The target is the SCP2 sterol-binding domain-containing protein from Acidithiobacillus.

Target sequence: MERFLSIPWMEAYAAHCSADEALAAALKGFNASIEYGWLDTDYPNVYLTLVNGLPHGVTETLPKKAQLRVHASRETWMRIHQRELSGKKAFLTQQLQFRGSMLTLLKYMDPFNATFRRMGDIPANF

Starting minibinder sequence: MSEKKKEEIKEKMEEKKELFKRVMKKLDKDYPEEAKERLKRRVKEQMKREMEELEEELEEEEEEE

Co-folded model of the target and the binder:
Amino acid sequence: MERFLSIPWMEAYAAHCSADEALAAALKGFNASIEYGWLDTDYPNVYLTLVNGLPHGVTETLPKKAQLRVHASRETWMRIHQRELSGKKAFLTQQLQFRGSMLTLLKYMDPFNATFRRMGDIPANF
Amino acid sequence: MSEKKKEEIKEKMEEKKELFKRVMKKLDKDYPEEAKERLKRRVKEQMKREMEELEEELEEEEEEE
Repeated sequence: MERFLSIPWMEAYAAHCSADEALAAALKGFNASIEYGWLDTDYPNVYLTLVNGLPHGVTETLPKKAQLRVHASRETWMRIHQRELSGKKAFLTQQLQFRGSMLTLLKYMDPFNATFRRMGDIPANF
Repeated sequence: MSEKKKEEIKEKMEEKKELFKRVMKKLDKDYPEEAKERLKRRVKEQMKREMEELEEELEEEEEEE
């Protein structure tokens, strides 16, 4: 069982999401590196790069362009992982802090919300 | 190839305007009232910044001619 948002955790999560054909189709056209991080914990950020909605790398080093950044407290991430709180609701209530293109986030909100729900499919330590 | 560059900038501007309109309609229709106004404000601020950047790029290309 890997730590939430560690490189091995994110690699398993990204592979899991990309195997979902409907989710992959909904993310076609999305090209960005996404920074996942913490508001209250001294864990490193992790970066997932998507090219046309498909995973093309996971790092803890800052990529050239991290266009979207999402951060939450440990408690908020635990609630999202446990599916007690959806990613969309966490965003709307400002428990998930978003920086980046709001137009892009809202354009892809439904598939992003689905990816947040998929986090619960991959076991994690916090 | 300044003329092609100017046309590309104008196309980006139009695409962004259309996306903005769709997003604003979605916010009115599908989002709770307390979040709606805050999100609309963030979208408008982003749109303003990005359109100003594109307008500046367009002016620079026009000035180089």

Every structure and every change in binding we discuss is a computed prediction, not a measurement.

## Variant 1: L19->V/L27->F

We begin with two leucines in the binder's first helix. L19 lies against the target's L103 and K107, and L27 against its L106. The predicted verdict on L19->V/L27->F is a severely impaired binder compared with the parent sequence, our best design at any given moment.

No reliable bound arrangement emerges. Valine shortens one side chain while phenylalanine enlarges the other, and we cannot separate their effects here.

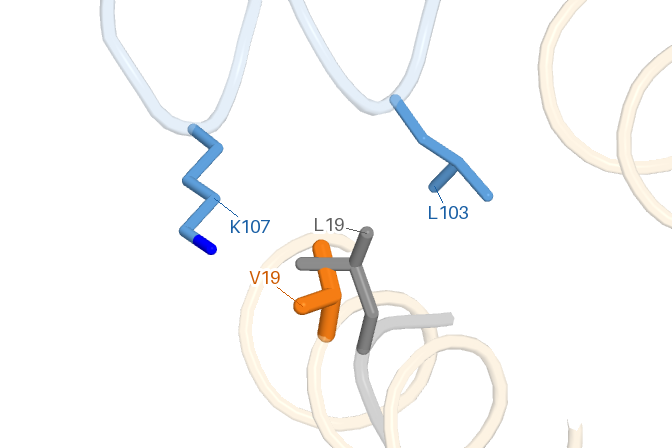
L19->V beside the target's L103 and K107, with the old side chain gray, the new one orange and target residues blue. Here and below, any dashes link polar atoms that lie close in one sampled model; a bond that most other predictions lack is treated as absent in the text.

## Variant 2: E8->Q

The binder's E8, early in the first helix, has no lasting contact with the target. Versus the parent sequence, E8->Q is predicted to bind about equally well.

Glutamine also stays clear of the target, so this negative charge appears dispensable. We keep the parent sequence.

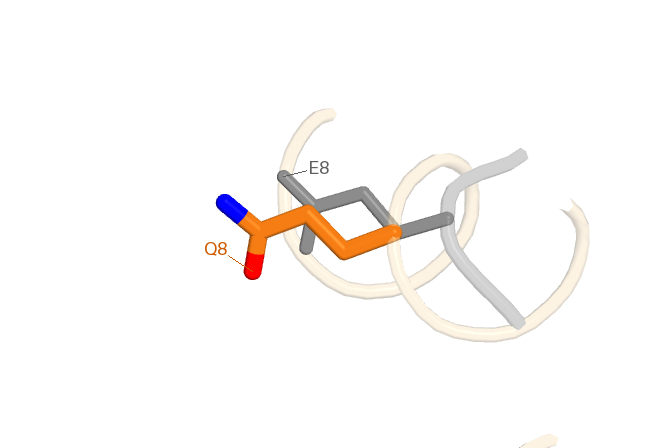
E8->Q, with no target residue near enough to draw.

## Variant 3: Y31->W/R38->Y

Y31, in the binder's loop, rests against the target's K88, L92 and L106. R38, in the binder's second helix, hydrogen bonds to the backbone of target L92 and touches Q94. Against the parent sequence, Y31->W/R38->Y likely loses on predicted binding, and by a wide margin.

The complex cannot be modelled with confidence. Tryptophan may be too bulky, or tyrosine may fail to replace arginine's hydrogen bond, or both.

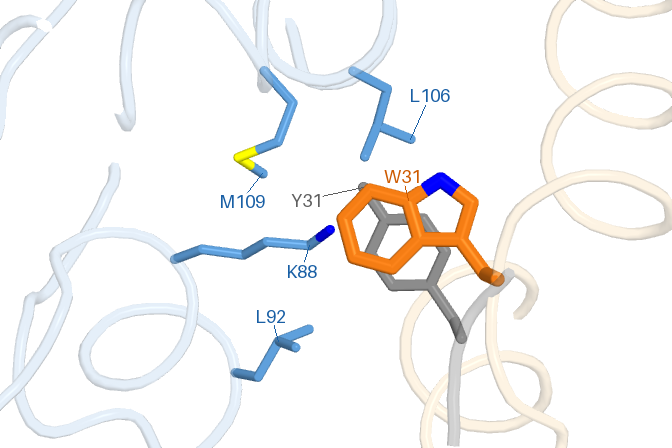
Y31->W with the target's K88, L92, L106 and M109.

## Variant 4: A35->F

A35, in the binder's second helix, only grazes the target's L92. Predicted binding after A35->F is on par with that of the parent sequence.

The ring now lies against the target's L92 and T93. There seems to be room for it, but added contact does not automatically bring an advantage, and we keep alanine.

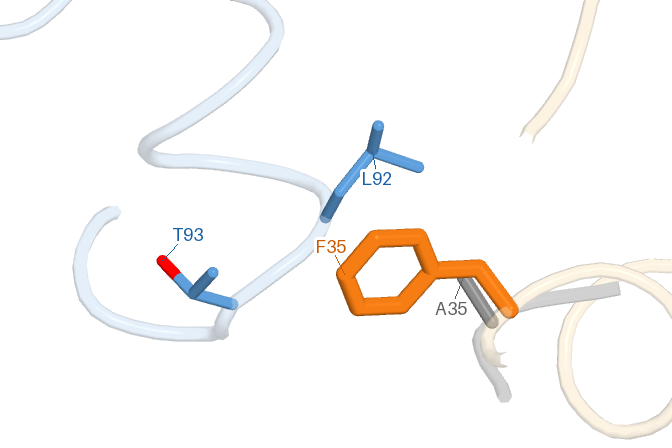
A35->F with the target's L92 and T93.

## Variant 5: L39->N

One turn along that helix, the binder's L39 meets the target's F91. For L39->N, the computed verdict is a greatly impaired binder relative to the parent sequence.

Asparagine yields no dependable complex. Leucine offers the aromatic ring a greasy surface, whereas a polar amide would give up water with little in return. We can infer that this spot needs nonpolar contact.

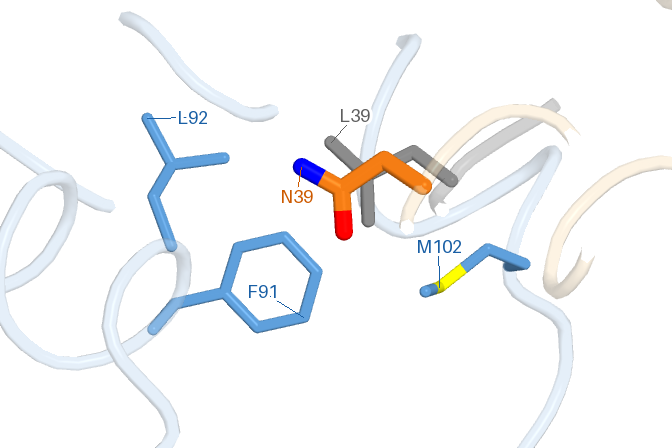
L39->N with the target's F91, L92 and M102.

## Variant 6: L19->N/V43->E

The binder's L19 touches the target's L103 and K107, while V43, on the second helix, touches its M102 and L103. Versus the parent sequence, L19->N/V43->E is expected to bind worse.

N19 still reaches L103, but E43 merely brushes M102. The binder's V23 shifts from target L106 to M102, K26 meets L106, Q46 no longer nestles against S101, and R22 sits farther from the like-charged K107. A carboxylate beside nonpolar side chains is a plausible cost, though asparagine may contribute too.

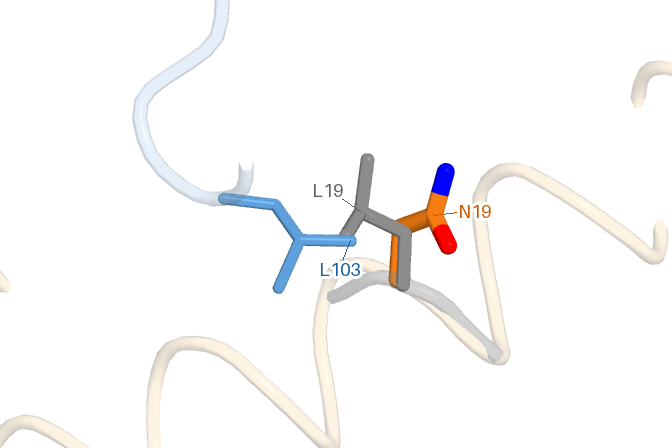
L19->N with the target's L103, the old binder superimposed on the new pose.

## Variant 7: K10->E

K10, in the binder's first helix, makes no persistent contact with the target. Against the parent sequence, K10->E likely ties on predicted binding.

Glutamate finds no partner on the target either. Even a charge reversal seems to matter little this far from the interface, and the parent sequence stays.

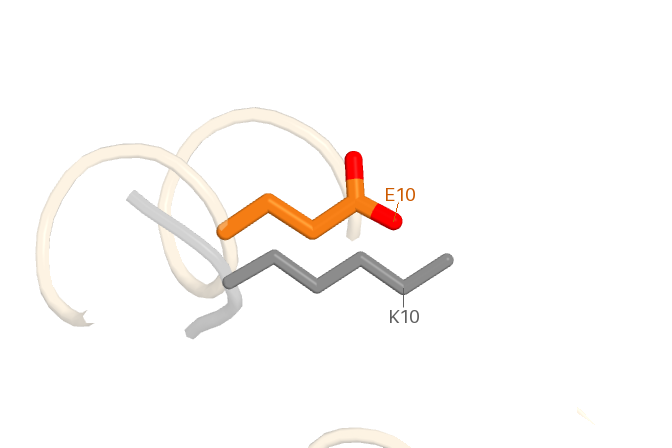
K10->E, with no target residue within drawing range.

## Variant 8: K16->L/L27->F

In the binder's first helix, K16 skims the target's L103, and L27 sits against its L106. Modelled binding after K16->L/L27->F is much worse than that of the parent sequence.

No convincing bound structure appears. Both variants containing L27->F have now fared badly, which suggests that the ring crowds this site. Each carries a second mutation, however, so that remains a suspicion.

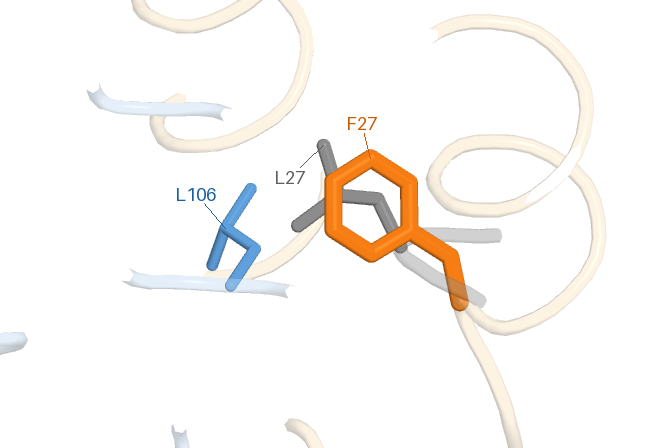
L27->F with the target's L106.

## Variant 9: A35->R

We return to the binder's A35 and its glancing contact with the target's L92. The predicted verdict on A35->R is a badly impaired binder next to the parent sequence.

We have no trustworthy complex to inspect. Since phenylalanine is tolerated here, size alone is an unlikely explanation. Arginine's charge may be unwelcome beside L92, or may disturb the binder's own structure near R38.

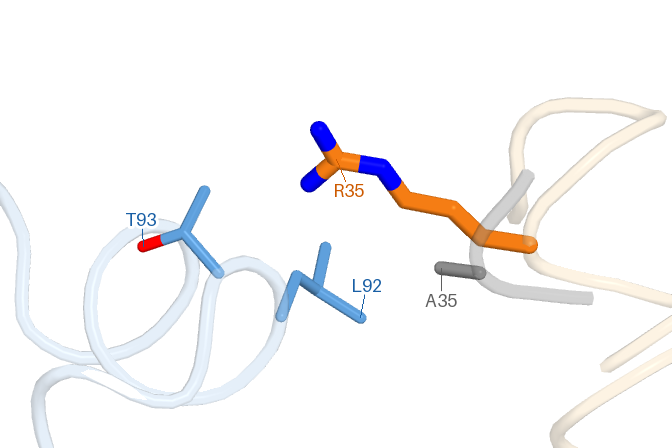
A35->R with the target's L92 and T93.

## Variant 10: Y31->Q/L39->K

The binder's Y31 spans the target's K88, L92 and L106, and its L39 leans on F91. Versus the parent sequence, Y31->Q/L39->K is predicted to bind far worse.

The binder has no well-defined placement. Both mutations replace a largely nonpolar contact with a polar or charged group. That fits the result for L39->N, but leaves the separate effect of losing tyrosine unknown.

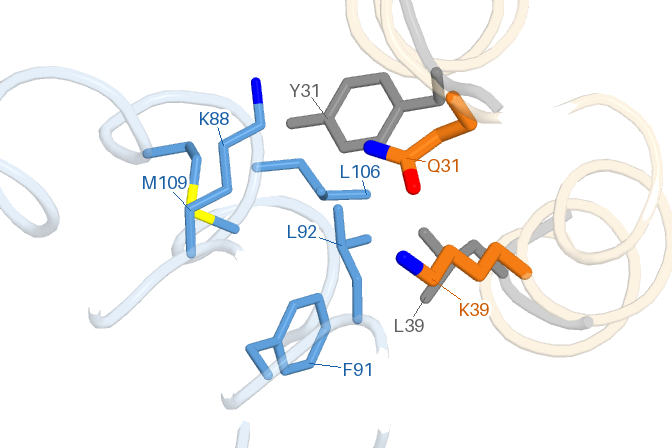
Y31->Q/L39->K superimposed on the earlier design's pose, with the target's K88, F91, L92, L106 and M109.

## Variant 11: Q46->L

Q46, in the binder's second helix, touches the target's S101 and L103, and hydrogen bonds to S101 and to the backbone of M102 and L103. Against the parent sequence, Q46->L likely loses heavily on predicted binding.

The modelled complex is no longer reliable. Leucine's side chain cannot hydrogen bond, so it probably covers polar groups at the start of this target helix without satisfying them.

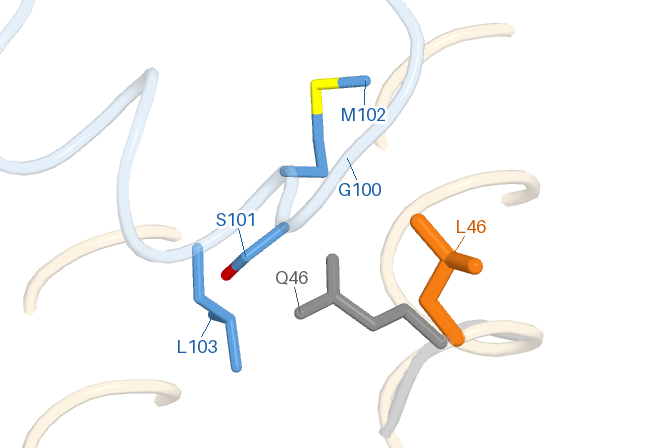
Q46->L superimposed on the earlier design's pose, with the target's G100, S101, M102 and L103.

## Variant 12: L27->Y

Now the binder's L27, which contacts the target's L106, changes on its own. Computed binding after L27->Y is far below that of the parent sequence.

No credible bound pose results. Together with the phenylalanine variants, this suggests that the space suits a branched aliphatic side chain better than an aromatic ring, although tyrosine's hydroxyl could add a penalty of its own.

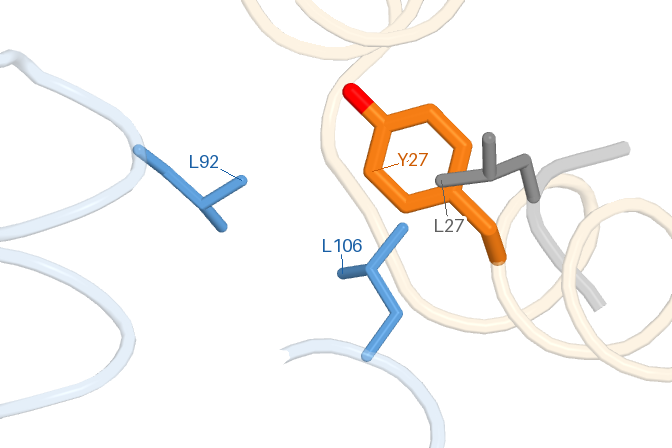
L27->Y with the target's L92 and L106.

## Variant 13: L19->K

The binder's L19, lying against the target's L103 and K107, also gets a variant to itself. For L19->K, the predicted verdict is a binder roughly equivalent to the parent sequence, which we retain.

Lysine still touches L103, presumably through its hydrocarbon stem. The binder's V23 loses target L106, V43 loses M102, and R22 is no longer close to the positive K107, so small losses and reduced repulsion may balance. This tolerance hints that the partner mutations mattered in the earlier L19 variants, though valine and asparagine are both shorter than lysine.

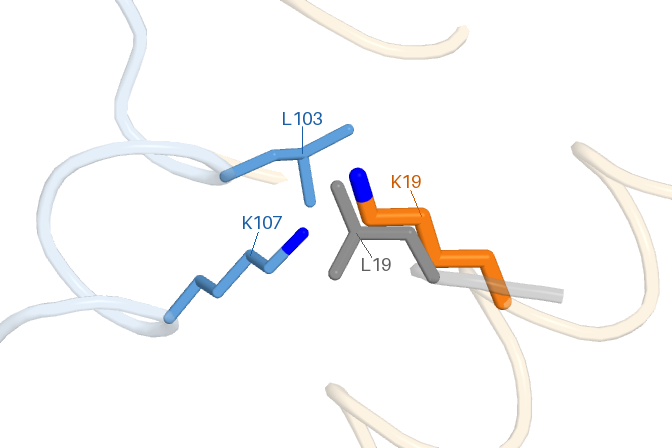
L19->K with the target's L103 and K107.

## Variant 14: E3->M/V23->I

E3, near the binder's N-terminus, has no regular contact with the target. V23, farther along the first helix, sits against the target's L103 and L106. Versus the parent sequence, E3->M/V23->I is predicted to bind better, and it becomes our new parent sequence.

M3 stays away from the interface, while I23 keeps valine's contacts and also reaches the target's K107. Isoleucine's extra carbon plausibly fills the space more snugly, but neither mutation is tested alone, so we cannot assign the gain.

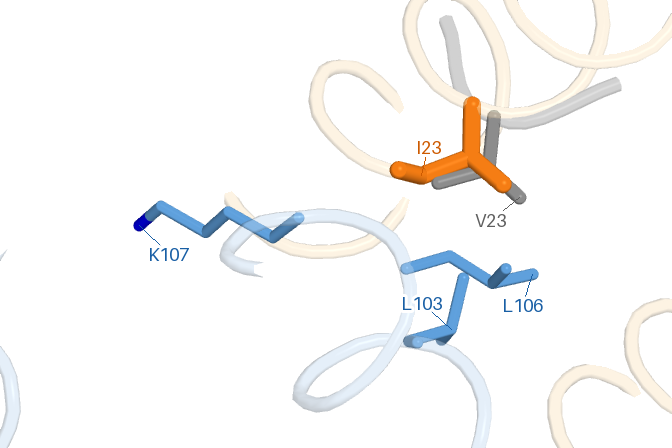
V23->I with the target's L103, L106 and K107.

## Variant 15: K26->R/P32->S

In this parent sequence, K26 of the binder's first helix hydrogen bonds to the backbone of target L106, and P32 in the loop touches target L92. Against that parent, K26->R/P32->S likely loses a great deal of predicted binding.

The bound arrangement becomes uncertain. Arginine keeps the charge but changes the hydrogen-bonding geometry, while serine removes a nonpolar ring and may loosen the loop. Either could be responsible.

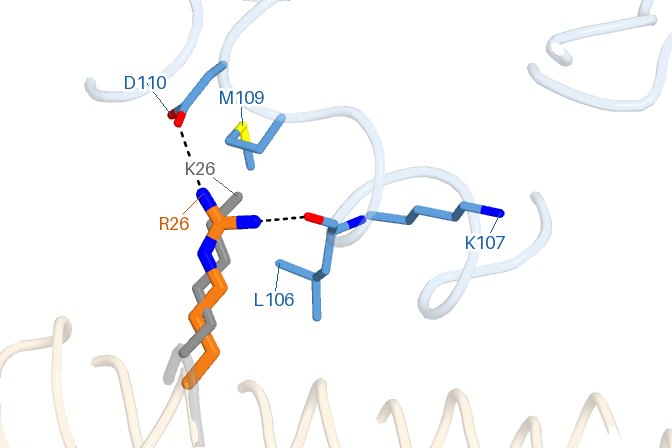
K26->R with the target's L106, K107, M109 and D110.

## Variant 16: Q46->S

The binder's Q46 now touches the target's S101, M102 and L103, still hydrogen bonding to S101 and to the backbone of the other two. Predicted binding after Q46->S is far better than that of the parent sequence, so we carry serine forward alongside M3 and I23.

S46 touches M102 and keeps a hydrogen bond to its backbone. The binder's K16, F20 and M47 gain contact with target L103, while I23 loses K107 and V43 loses L103. A smaller side chain probably lets the helices settle around L103 while still offering the polar partner that leucine could not.

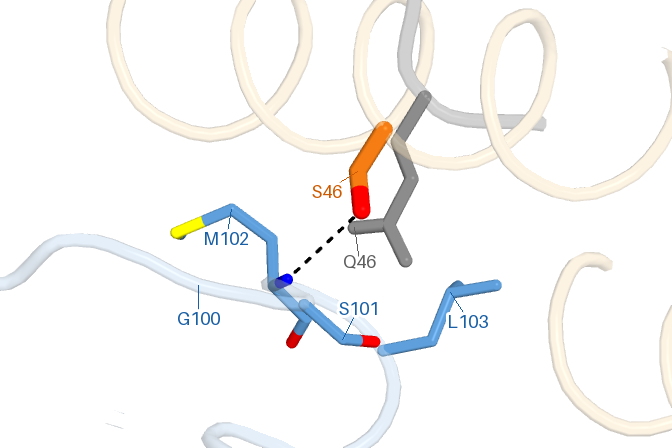
Q46->S with the target's G100, S101, M102 and L103.

## Variant 17: V43->A/M47->F

In the binder's second helix, V43 now contacts the target's M102, and M47 contacts its L103. The computed verdict on V43->A/M47->F is a binder about equivalent to the parent sequence, so we adopt neither mutation.

A43 only lightly touches the target's M102, L103 and L106. F47 lies against L103, and the binder's F20 loses that contact. The larger ring may offset the smaller alanine, or each mutation may simply be tolerated.

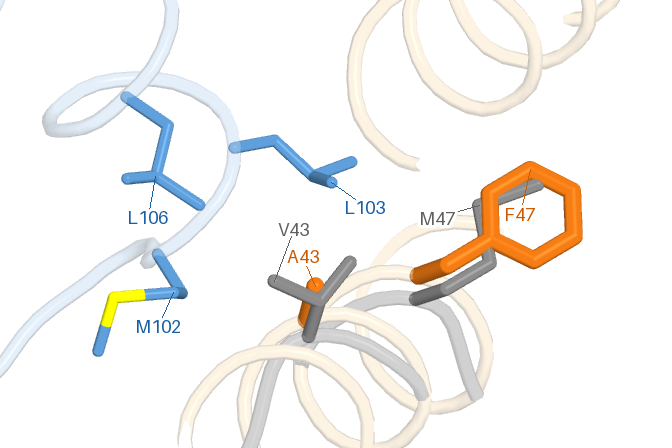
V43->A/M47->F with the target's M102, L103 and L106.

## What this target wants

The best design overall is variant 16, carrying E3->M/V23->I/Q46->S. It is predicted to bind far better than the starting design, with a confidently modelled interface.

Final sequence: MSMKKKEEIKEKMEEKKELFKRIMKKLDKDYPEEAKERLKRRVKESMKREMEELEEELEEEEEEE

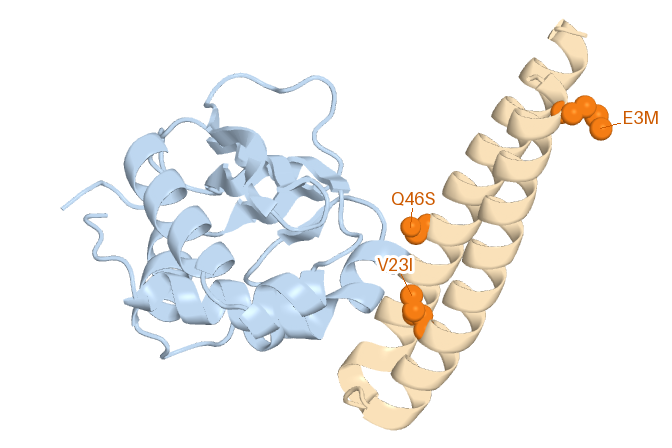
The whole final complex, with the target pale blue, the binder pale orange and the side chains that differ from the start as orange spheres.

The predictions favor a mostly nonpolar face covering the target's F91, L92, M102, L103 and L106. The binder's K16, L19, F20, I23 and M47 gather around L103, while I23 and L27 cover L106. Y31 and P32 meet L92, L39 meets F91, and V43 meets M102. The preferred choices are leucine at 27 and 39 and, with less certainty, isoleucine at 23.

Hydrogen bonds border that face, from the binder's K26, R38, R42 and S46 to the backbone of the target's L106, L92, F98 and M102, respectively, and from binder E50 to target S101. The clearest gain comes from a small hydrogen-bonding side chain at 46.

The predictions argue against leucine at binder position 46, aromatic rings at 27, polar groups at 39 and arginine at 35. Paired mutations also suggest caution about acid at 43 and about altering K26, Y31, P32 or R38. There is more freedom at 8 and 10, away from the target, and at 19 and 35, which tolerate lysine and phenylalanine, respectively, with no predicted gain.